The target is a type II toxin-antitoxin system HicB family antitoxin from Thioalkalivibrio.

Target sequence: MRYMSYGVRLSRDEAGRYLVTCRDVPEALTDGESQEEALREMGDALRVALAGYVTEGRPIPTPSLTRDGETIVEVDVD

Starting nanobody, numbered sequentially along the chain: QVQLVESGGGLVQAGGSLRLSCAASGSIFNIKAMGWYRQAPGKQRELVAAIVRSGTPIYADSVKGRFTLSRDNAKNTVYLQMNSLKPEDTAVYYCNVRLRGTYWGQGTQVTVSS

Predicted complex (target, then binder):
Amino acid sequence: MRYMSYGVRLSRDEAGRYLVTCRDVPEALTDGESQEEALREMGDALRVALAGYVTEGRPIPTPSLTRDGETIVEVDVD
Amino acid sequence: QVQLVESGGGLVQAGGSLRLSCAASGSIFNIKAMGWYRQAPGKQRELVAAIVRSGTPIYADSVKGRFTLSRDNAKNTVYLQMNSLKPEDTAVYYCNVRLRGTYWGQGTQVTVSS
Repeated sequence: MRYMSYGVRLSRDEAGRYLVTCRDVPEALTDGESQEEALREMGDALRVALAGYVTEGRPIPTPSLTRDGETIVEVDVD
Repeated sequence: QVQLVESGGGLVQAGGSLRLSCAASGSIFNIKAMGWYRQAPGKQRELVAAIVRSGTPIYADSVKGRFTLSRDNAKNTVYLQMNSLKPEDTAVYYCNVRLRGTYWGQGTQVTVSS
């Protein structure tokens, strides 16, 4: 079992939803009604995106060092 | 089972405009995000603009104020209006749709000459 840890950024939109982005895996973006929901959705978005990298033969992005204001999301890549 | 049809790329002089479109069809259900990514030779694929379920658009800093993303939900289509194009915008632009899985278009070349 292998985990990758990515830093993600939460921000609040005008409608009060939480937007989550990941600079290392830019196609893993989503939103949620709460921080907890948005982070769960991001875990799934990352899992799906990384599976796509494997299918396409693209190397899985190496997580960057976390910047201020980022939250860590762990993803099982096996 | 998911098809993406991209159009609107091409060659344009710096300062010019292009409009990209991407229509999703097939087994499309509960689109979570849809947008555009680009990849220049020797560079990593990067976000250009995307829209999430709430309708909130996200833009890369390098394109803010110049590019506008809009969505037609009835047609499951996103449009990228690209104004004030610069040579550094030259890349292959890919449409991406996130449902349960992730789907990519074939890419459309945008070339901005000086």

Every structure and effect described here is a computed prediction, not a measurement.

## Trial 1: A50G and R100M

The binder's A50, in CDR2, grazes target L29, and R100, in CDR3, grazes target V48. With A50G and R100M, the binder is predicted to bind about as tightly. Both new residues remain marginal contacts, and binder R53 gains a salt bridge to target D31. Neither old side chain seems to contribute much. The starting design remains the best so far.

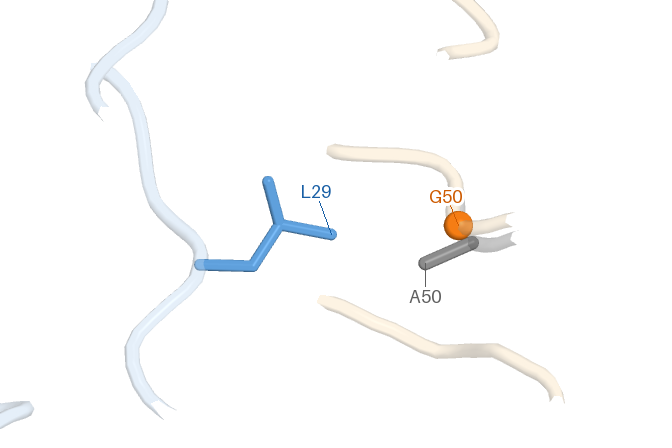
A50G near target L29, with the old side chain in gray, the new one in orange and target residues in blue. Here and below, any dashes link polar atoms that lie close in one sampled model; some don't hold up in repeat predictions, and the text doesn't count them.

## Trial 2: S54N, T56I and R98E

In CDR2, S54 hydrogen-bonds to target D13 and D31, and T56 to D13. In CDR3, R98 hydrogen-bonds to target T30, rests against A45 and forms a salt bridge with E41. After all three replacements, the modelled interface is far less stable, and no reliable pose emerges. Losing two hydroxyls and reversing a charge beside an acidic surface could each hurt. None is kept.

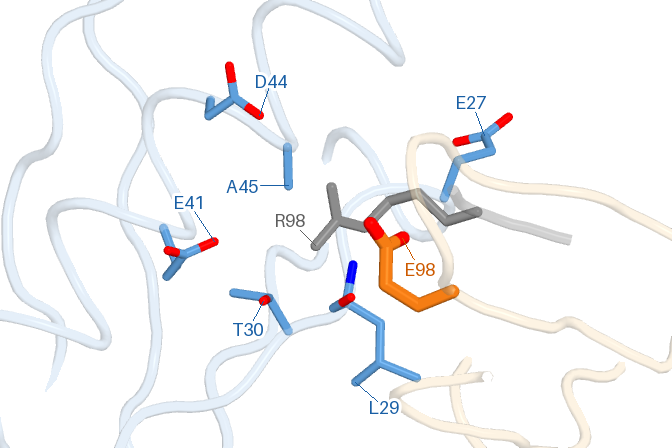
R98E with target E27, L29, T30, E41, D44 and A45.

## Trial 3: A33I

A33, in CDR1, lightly touches target L29. In the prediction, A33I compromises binding. The isoleucine packs against L29, but binder V52 loses its own contact with that leucine. The bulkier side chain probably crowds its neighbor, so we retain alanine.

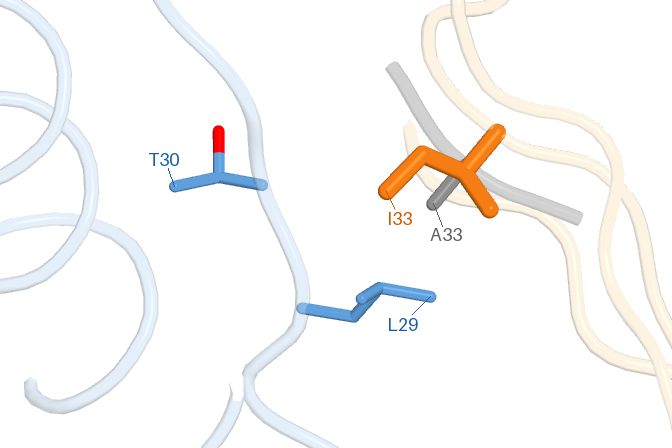
A33I beside target L29 and T30.

## Trial 4: R53S, I58G and R100N

In CDR2, R53 skims target D31, while I58 lies against L19 and L29. R100 sits at the edge of target V48. If we introduce these replacements, we see much looser predicted binding and no dependable pose. Removing a hydrophobic contact and two positive charges is plausibly costly, though the effects cannot be separated. All three are dropped.

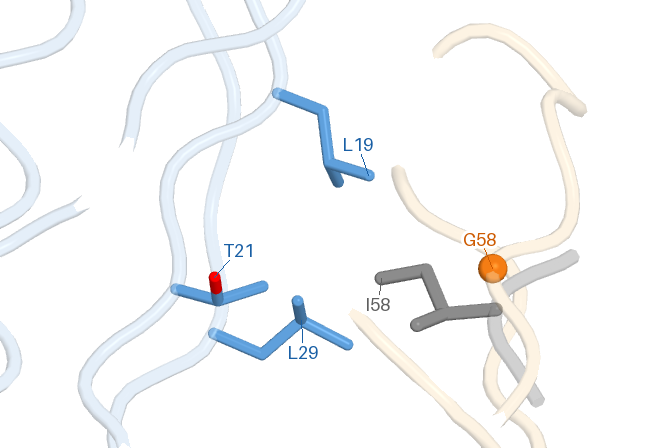
I58G with target L19, T21 and L29.

## Trial 5: T102N

T102, in CDR3, packs against V48 on a target helix. With T102N, the modelled binder holds the target more tightly. The asparagine now rests against target E27, while binder R53 gains a salt bridge and a backbone hydrogen bond with target D31. Since R53 is in another loop, a small shift of the whole binder may explain the gain. This becomes the best design so far.

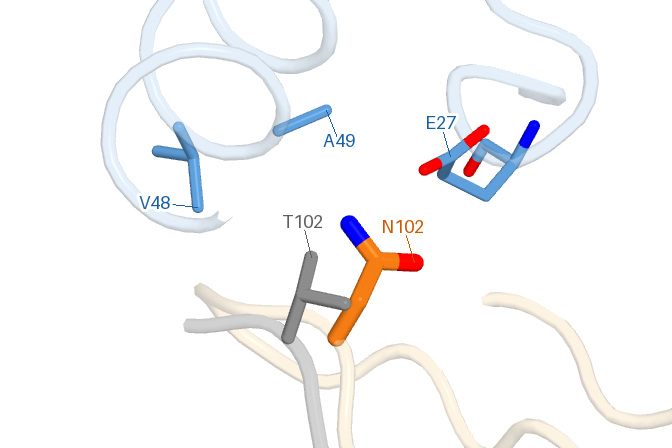
T102N among target E27, V48 and A49.

## Trial 6: R100S and N102P

R100 brushes target D44 and V48, and N102 leans on E27. The interface after R100S and N102P is predicted to be less stable. The serine only grazes V48, and the proline packs against target A49 instead of E27. Proline lacks asparagine's polar amide and restricts the backbone, which may suit this loop poorly, but R100S could contribute. Neither is kept.

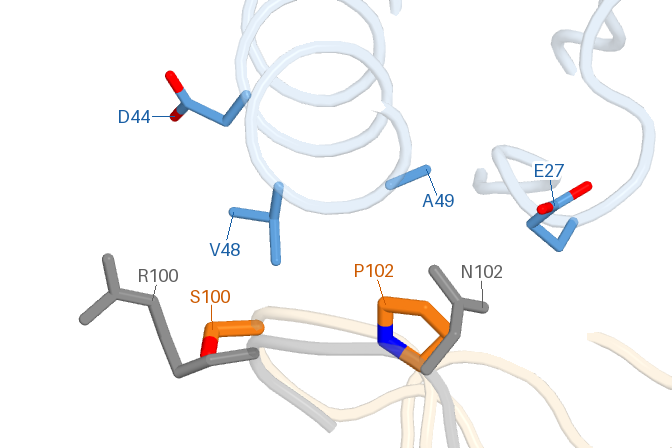
N102P and R100S with target E27, D44, V48 and A49.

## Trial 7: R98N

In the best design so far, R98 hydrogen-bonds to the backbone of target L29 and packs against A45. R98N is expected to compromise binding severely. The asparagine bonds to the backbone of target E27 instead. Binder K32 gains a salt bridge to target D44 and A33 packs against L29, but the S54 bond to D13 and the N102 contact with E27 disappear. In this setting, the shorter, neutral side chain seems unable to stand in for arginine, so R98 stays.

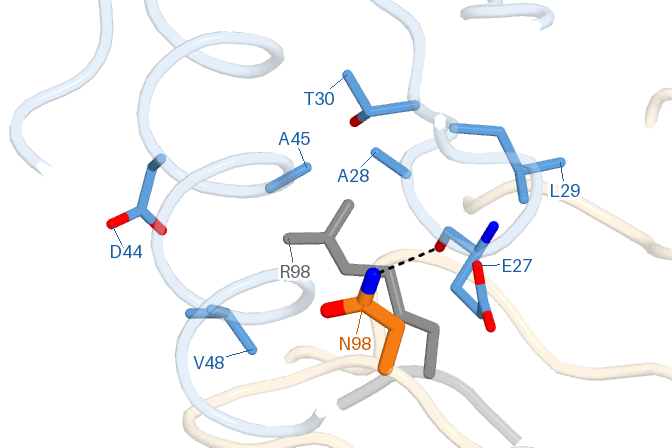
R98N with target E27, A28, L29, T30, D44, A45 and V48.

## Trial 8: S54G

S54 hydrogen-bonds to D13 on a target strand. If we introduce S54G, the computed binding is looser. Glycine makes no lasting contact, binder R53 and R98 lose their bonds to the target backbone, and T56 stops packing against D13. The hydroxyl probably helps position CDR2 in this design, and we keep it.

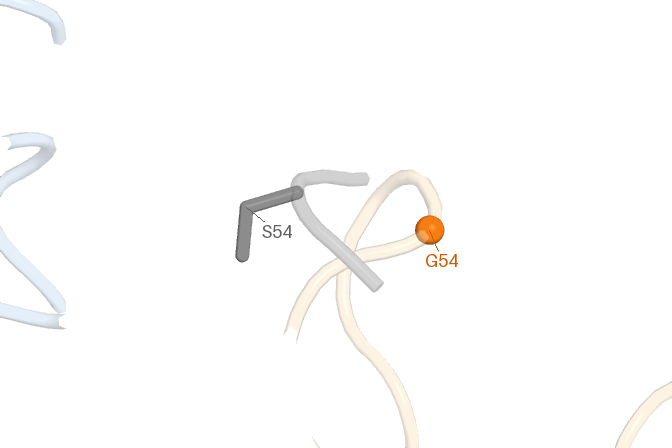
S54G with the old binder laid onto the new pose, where no target residue is close enough to be drawn.

## Trial 9: K32R, S54G and R98N

K32, in CDR1, forms a salt bridge with target E41. S54 still bonds to target D13, and R98 contacts L29 and A45. With these three replacements, the binder is predicted to bind more tightly.

R32 forms salt bridges with both E41 and D44 and packs against T30, D44 and A45. N98 hydrogen-bonds to the backbone of E27 and A45, and the backbone of G54 bonds to D31. Binder R45 gains a salt bridge to target E56, while R53 loses its bonds to D31 and I58 leaves L29.

Two of these replacements hurt alone, so context matters. R32 may take over the role of R98 beside the acidic helix, but K32R is not tested by itself. All three enter the best design so far.

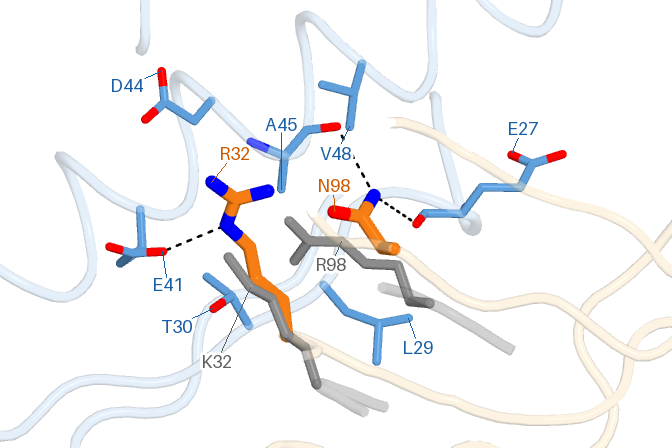
R98N and K32R with target E27, L29, T30, E41, D44, A45 and V48.

## Trial 10: V52I

V52, in CDR2, nestles against target L19, L29, T30 and D31. The modelled interface after V52I is much less stable. Isoleucine loses L29, binder N98 loses its hold on target A45, and R32 no longer packs against D44. One extra methylene seems enough to disturb a close fit, so valine stays.

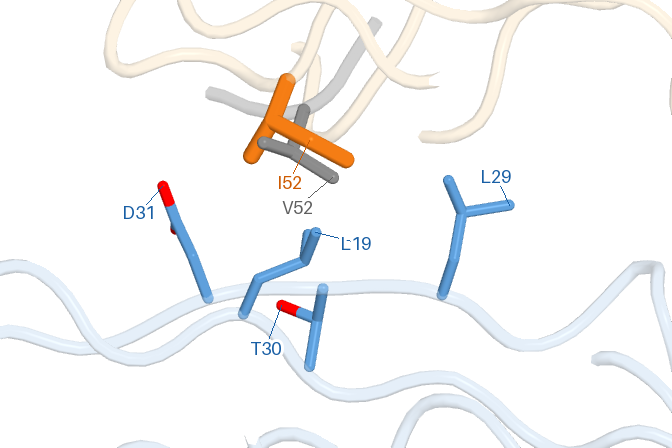
V52I against target L19, L29, T30 and D31.

## Trial 11: A33E, R53K and N98E

A33 now packs against target L29, R53 grazes D31 and E41, and N98 bonds to the backbone of E27 and A45. Together, these replacements are predicted to weaken binding sharply. E33 and E98 keep their packing, but the backbone bonds at position 98 vanish, and K53 only skims D31. Binder W104 also loses its hydrogen bond to target E56. Two new carboxylates facing an acidic target are a likely cause, though R53K may share the blame. We discard the set.

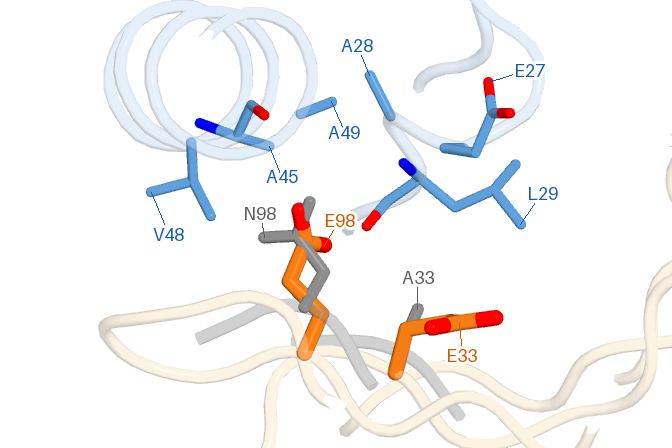
N98E and A33E with target E27, A28, L29, A45, V48 and A49.

## Trial 12: R53T

R53 makes only glancing contact with target D31 and E41. If we introduce R53T, we see far looser binding in the prediction. Threonine still grazes D31, and the contacts do not explain so large a loss. Arginine may attract the nearby carboxylates even without a steady salt bridge. R53 is retained.

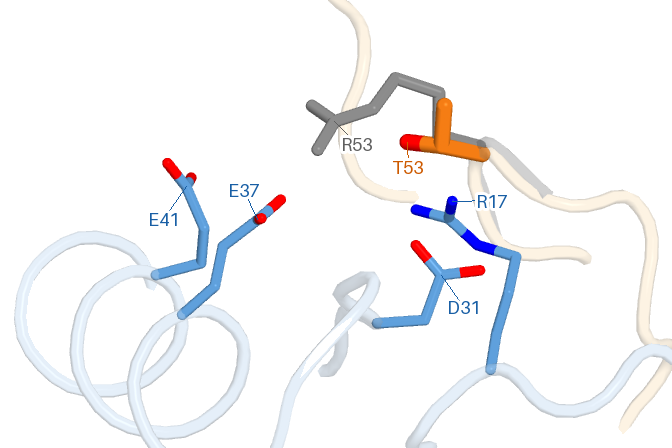
R53T near target R17, D31, E37 and E41.

## Trial 13: A33S and L99A

A33 rests against target L29, and L99, in CDR3, just reaches V48. With A33S and L99A, the binder is expected to bind more tightly. Serine keeps the packing and adds a hydrogen bond to the L29 backbone, while A99 remains peripheral. Binder I58 regains L29 and N102 packs against V48, although R45 and W104 lose their bonds to target E56. A small hydroxyl may fit where isoleucine crowds, but L99A could also contribute. Both join the best design so far.

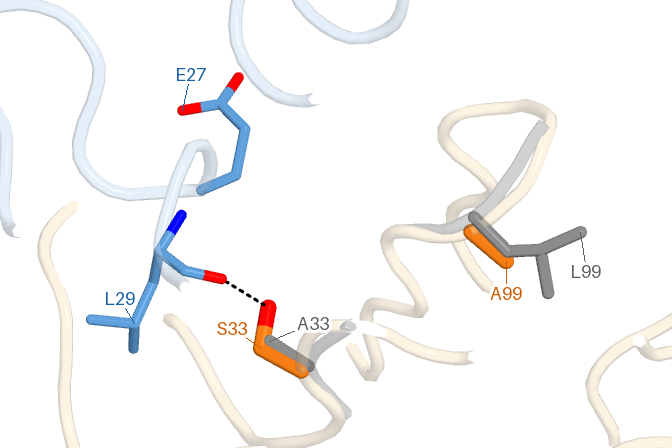
A33S and L99A with target E27 and L29.

## Trial 14: R100S

R100 has only a faint contact with target V48. The computed interface after R100S is about as stable as before, and serine touches V48 just as lightly. This position seems tolerant, which points to N102P as the likelier problem in trial 6, albeit in a different background. The best design so far is unchanged.

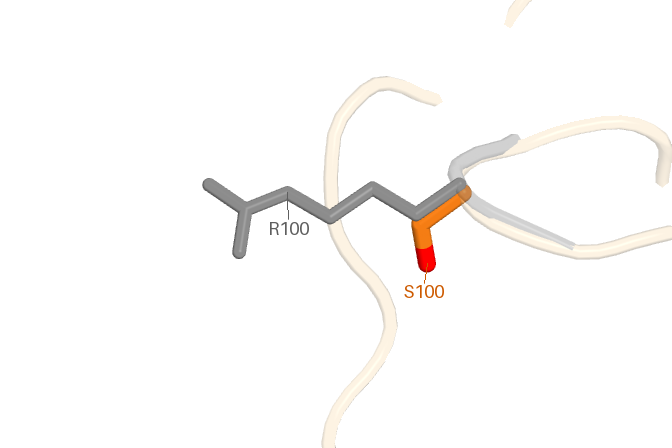
R100S, with no target residue close enough to be drawn.

## Trial 15: T56S

T56 hydrogen-bonds to target D13. In the prediction, T56S appears neutral. Serine preserves the bond and also packs against D13, suggesting that the hydroxyl matters more than threonine's methyl group. With no clear gain, T56 stays.

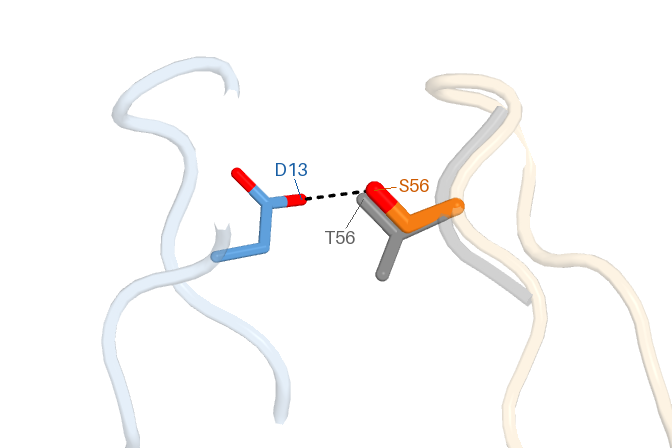
T56S beside target D13.

## Trial 16: R53P

In the best design so far, R53 forms a salt bridge with target E41. If we introduce R53P, the modelled binding is looser. Proline only brushes T30 and D31. Binder R32, A50 and W104 gain contacts with target T30, L29 and E56, respectively, but apparently do not compensate. As with threonine, the missing positive charge is a plausible reason, and we keep arginine.

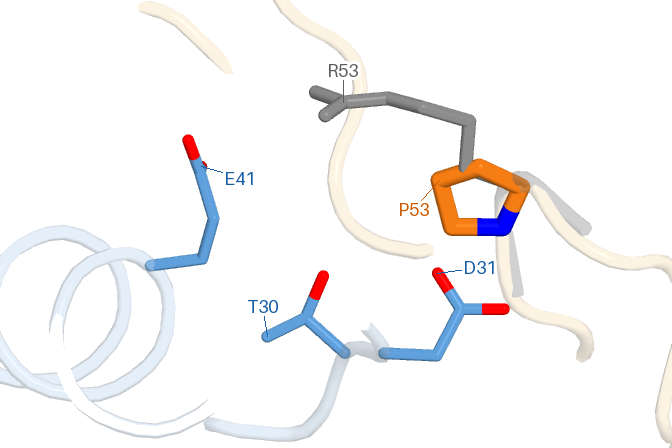
R53P near target T30, D31 and E41.

## Trial 17: R100M and N102D

R100 grazes target V48, and N102 packs against V48 and A49. With R100M and N102D, the binder is predicted to bind less tightly. Both positions keep their contacts, and binder R45 regains its salt bridge to target E56, so contacts alone do not explain the decline. The pair removes a positive charge and adds a negative one near target E27, which may be unfavorable. Neither is kept.

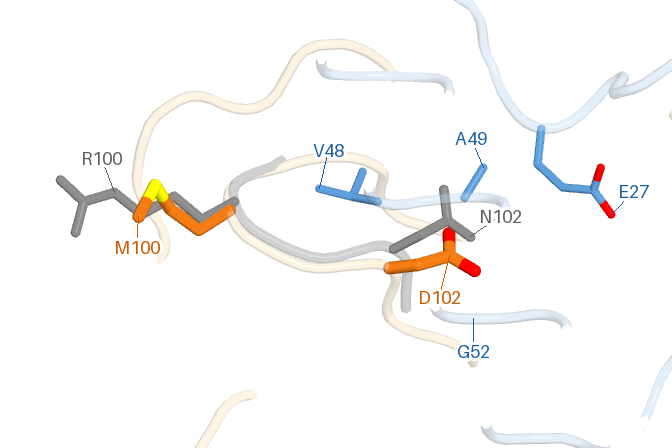
N102D and R100M with target E27, V48, A49 and G52.

## What this target wants

The best design overall comes from trial 13 and carries K32R, A33S, S54G, R98N, L99A and T102N. Its modelled interface is confident, and its predicted binding is far stronger than that of the starting design.

Final sequence: QVQLVESGGGLVQAGGSLRLSCAASGSIFNIRSMGWYRQAPGKQRELVAAIVRGGTPIYADSVKGRFTLSRDNAKNTVYLQMNSLKPEDTAVYYCNVNARGNYWGQGTQVTVSS

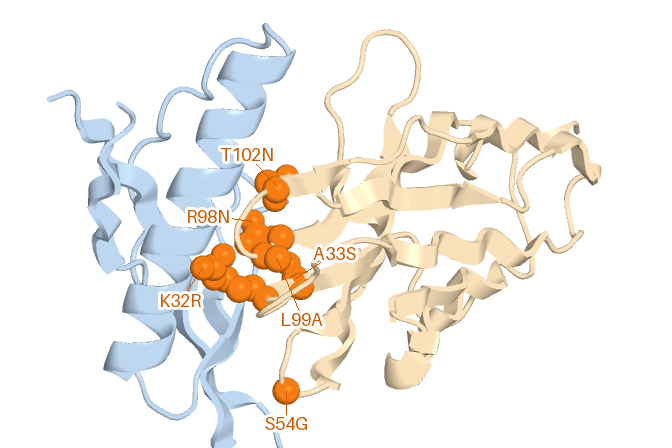
The final complex, with the target in pale blue, the binder in pale orange and the side chains that differ from the start as orange spheres.

The predictions favor positive charge facing the target's acidic helix, with binder R32 pairing with E41 and D44, and R53 with E41. They also favor closely fitted hydrophobic side chains, V52 and I58, over target L19 and L29.

Small polar residues supply hydrogen bonds: binder S33 to the backbone of target L29, N98 to the backbone of E27 and A45, and a hydroxyl at position 56 to D13. G54 bonds to target D31 through its own backbone, but G54 and N98 are favored only when introduced together with R32. Binder N102 covers target V48 and A49, while framework Y37 and W104 rest on the target's P26–E27 loop. Position 100 appears fairly tolerant.

The predictions argue against extra bulk at binder positions 33 and 52, and against giving up R53. Every design that adds an acidic residue at 33, 98 or 102 also fares worse, although always alongside other replacements.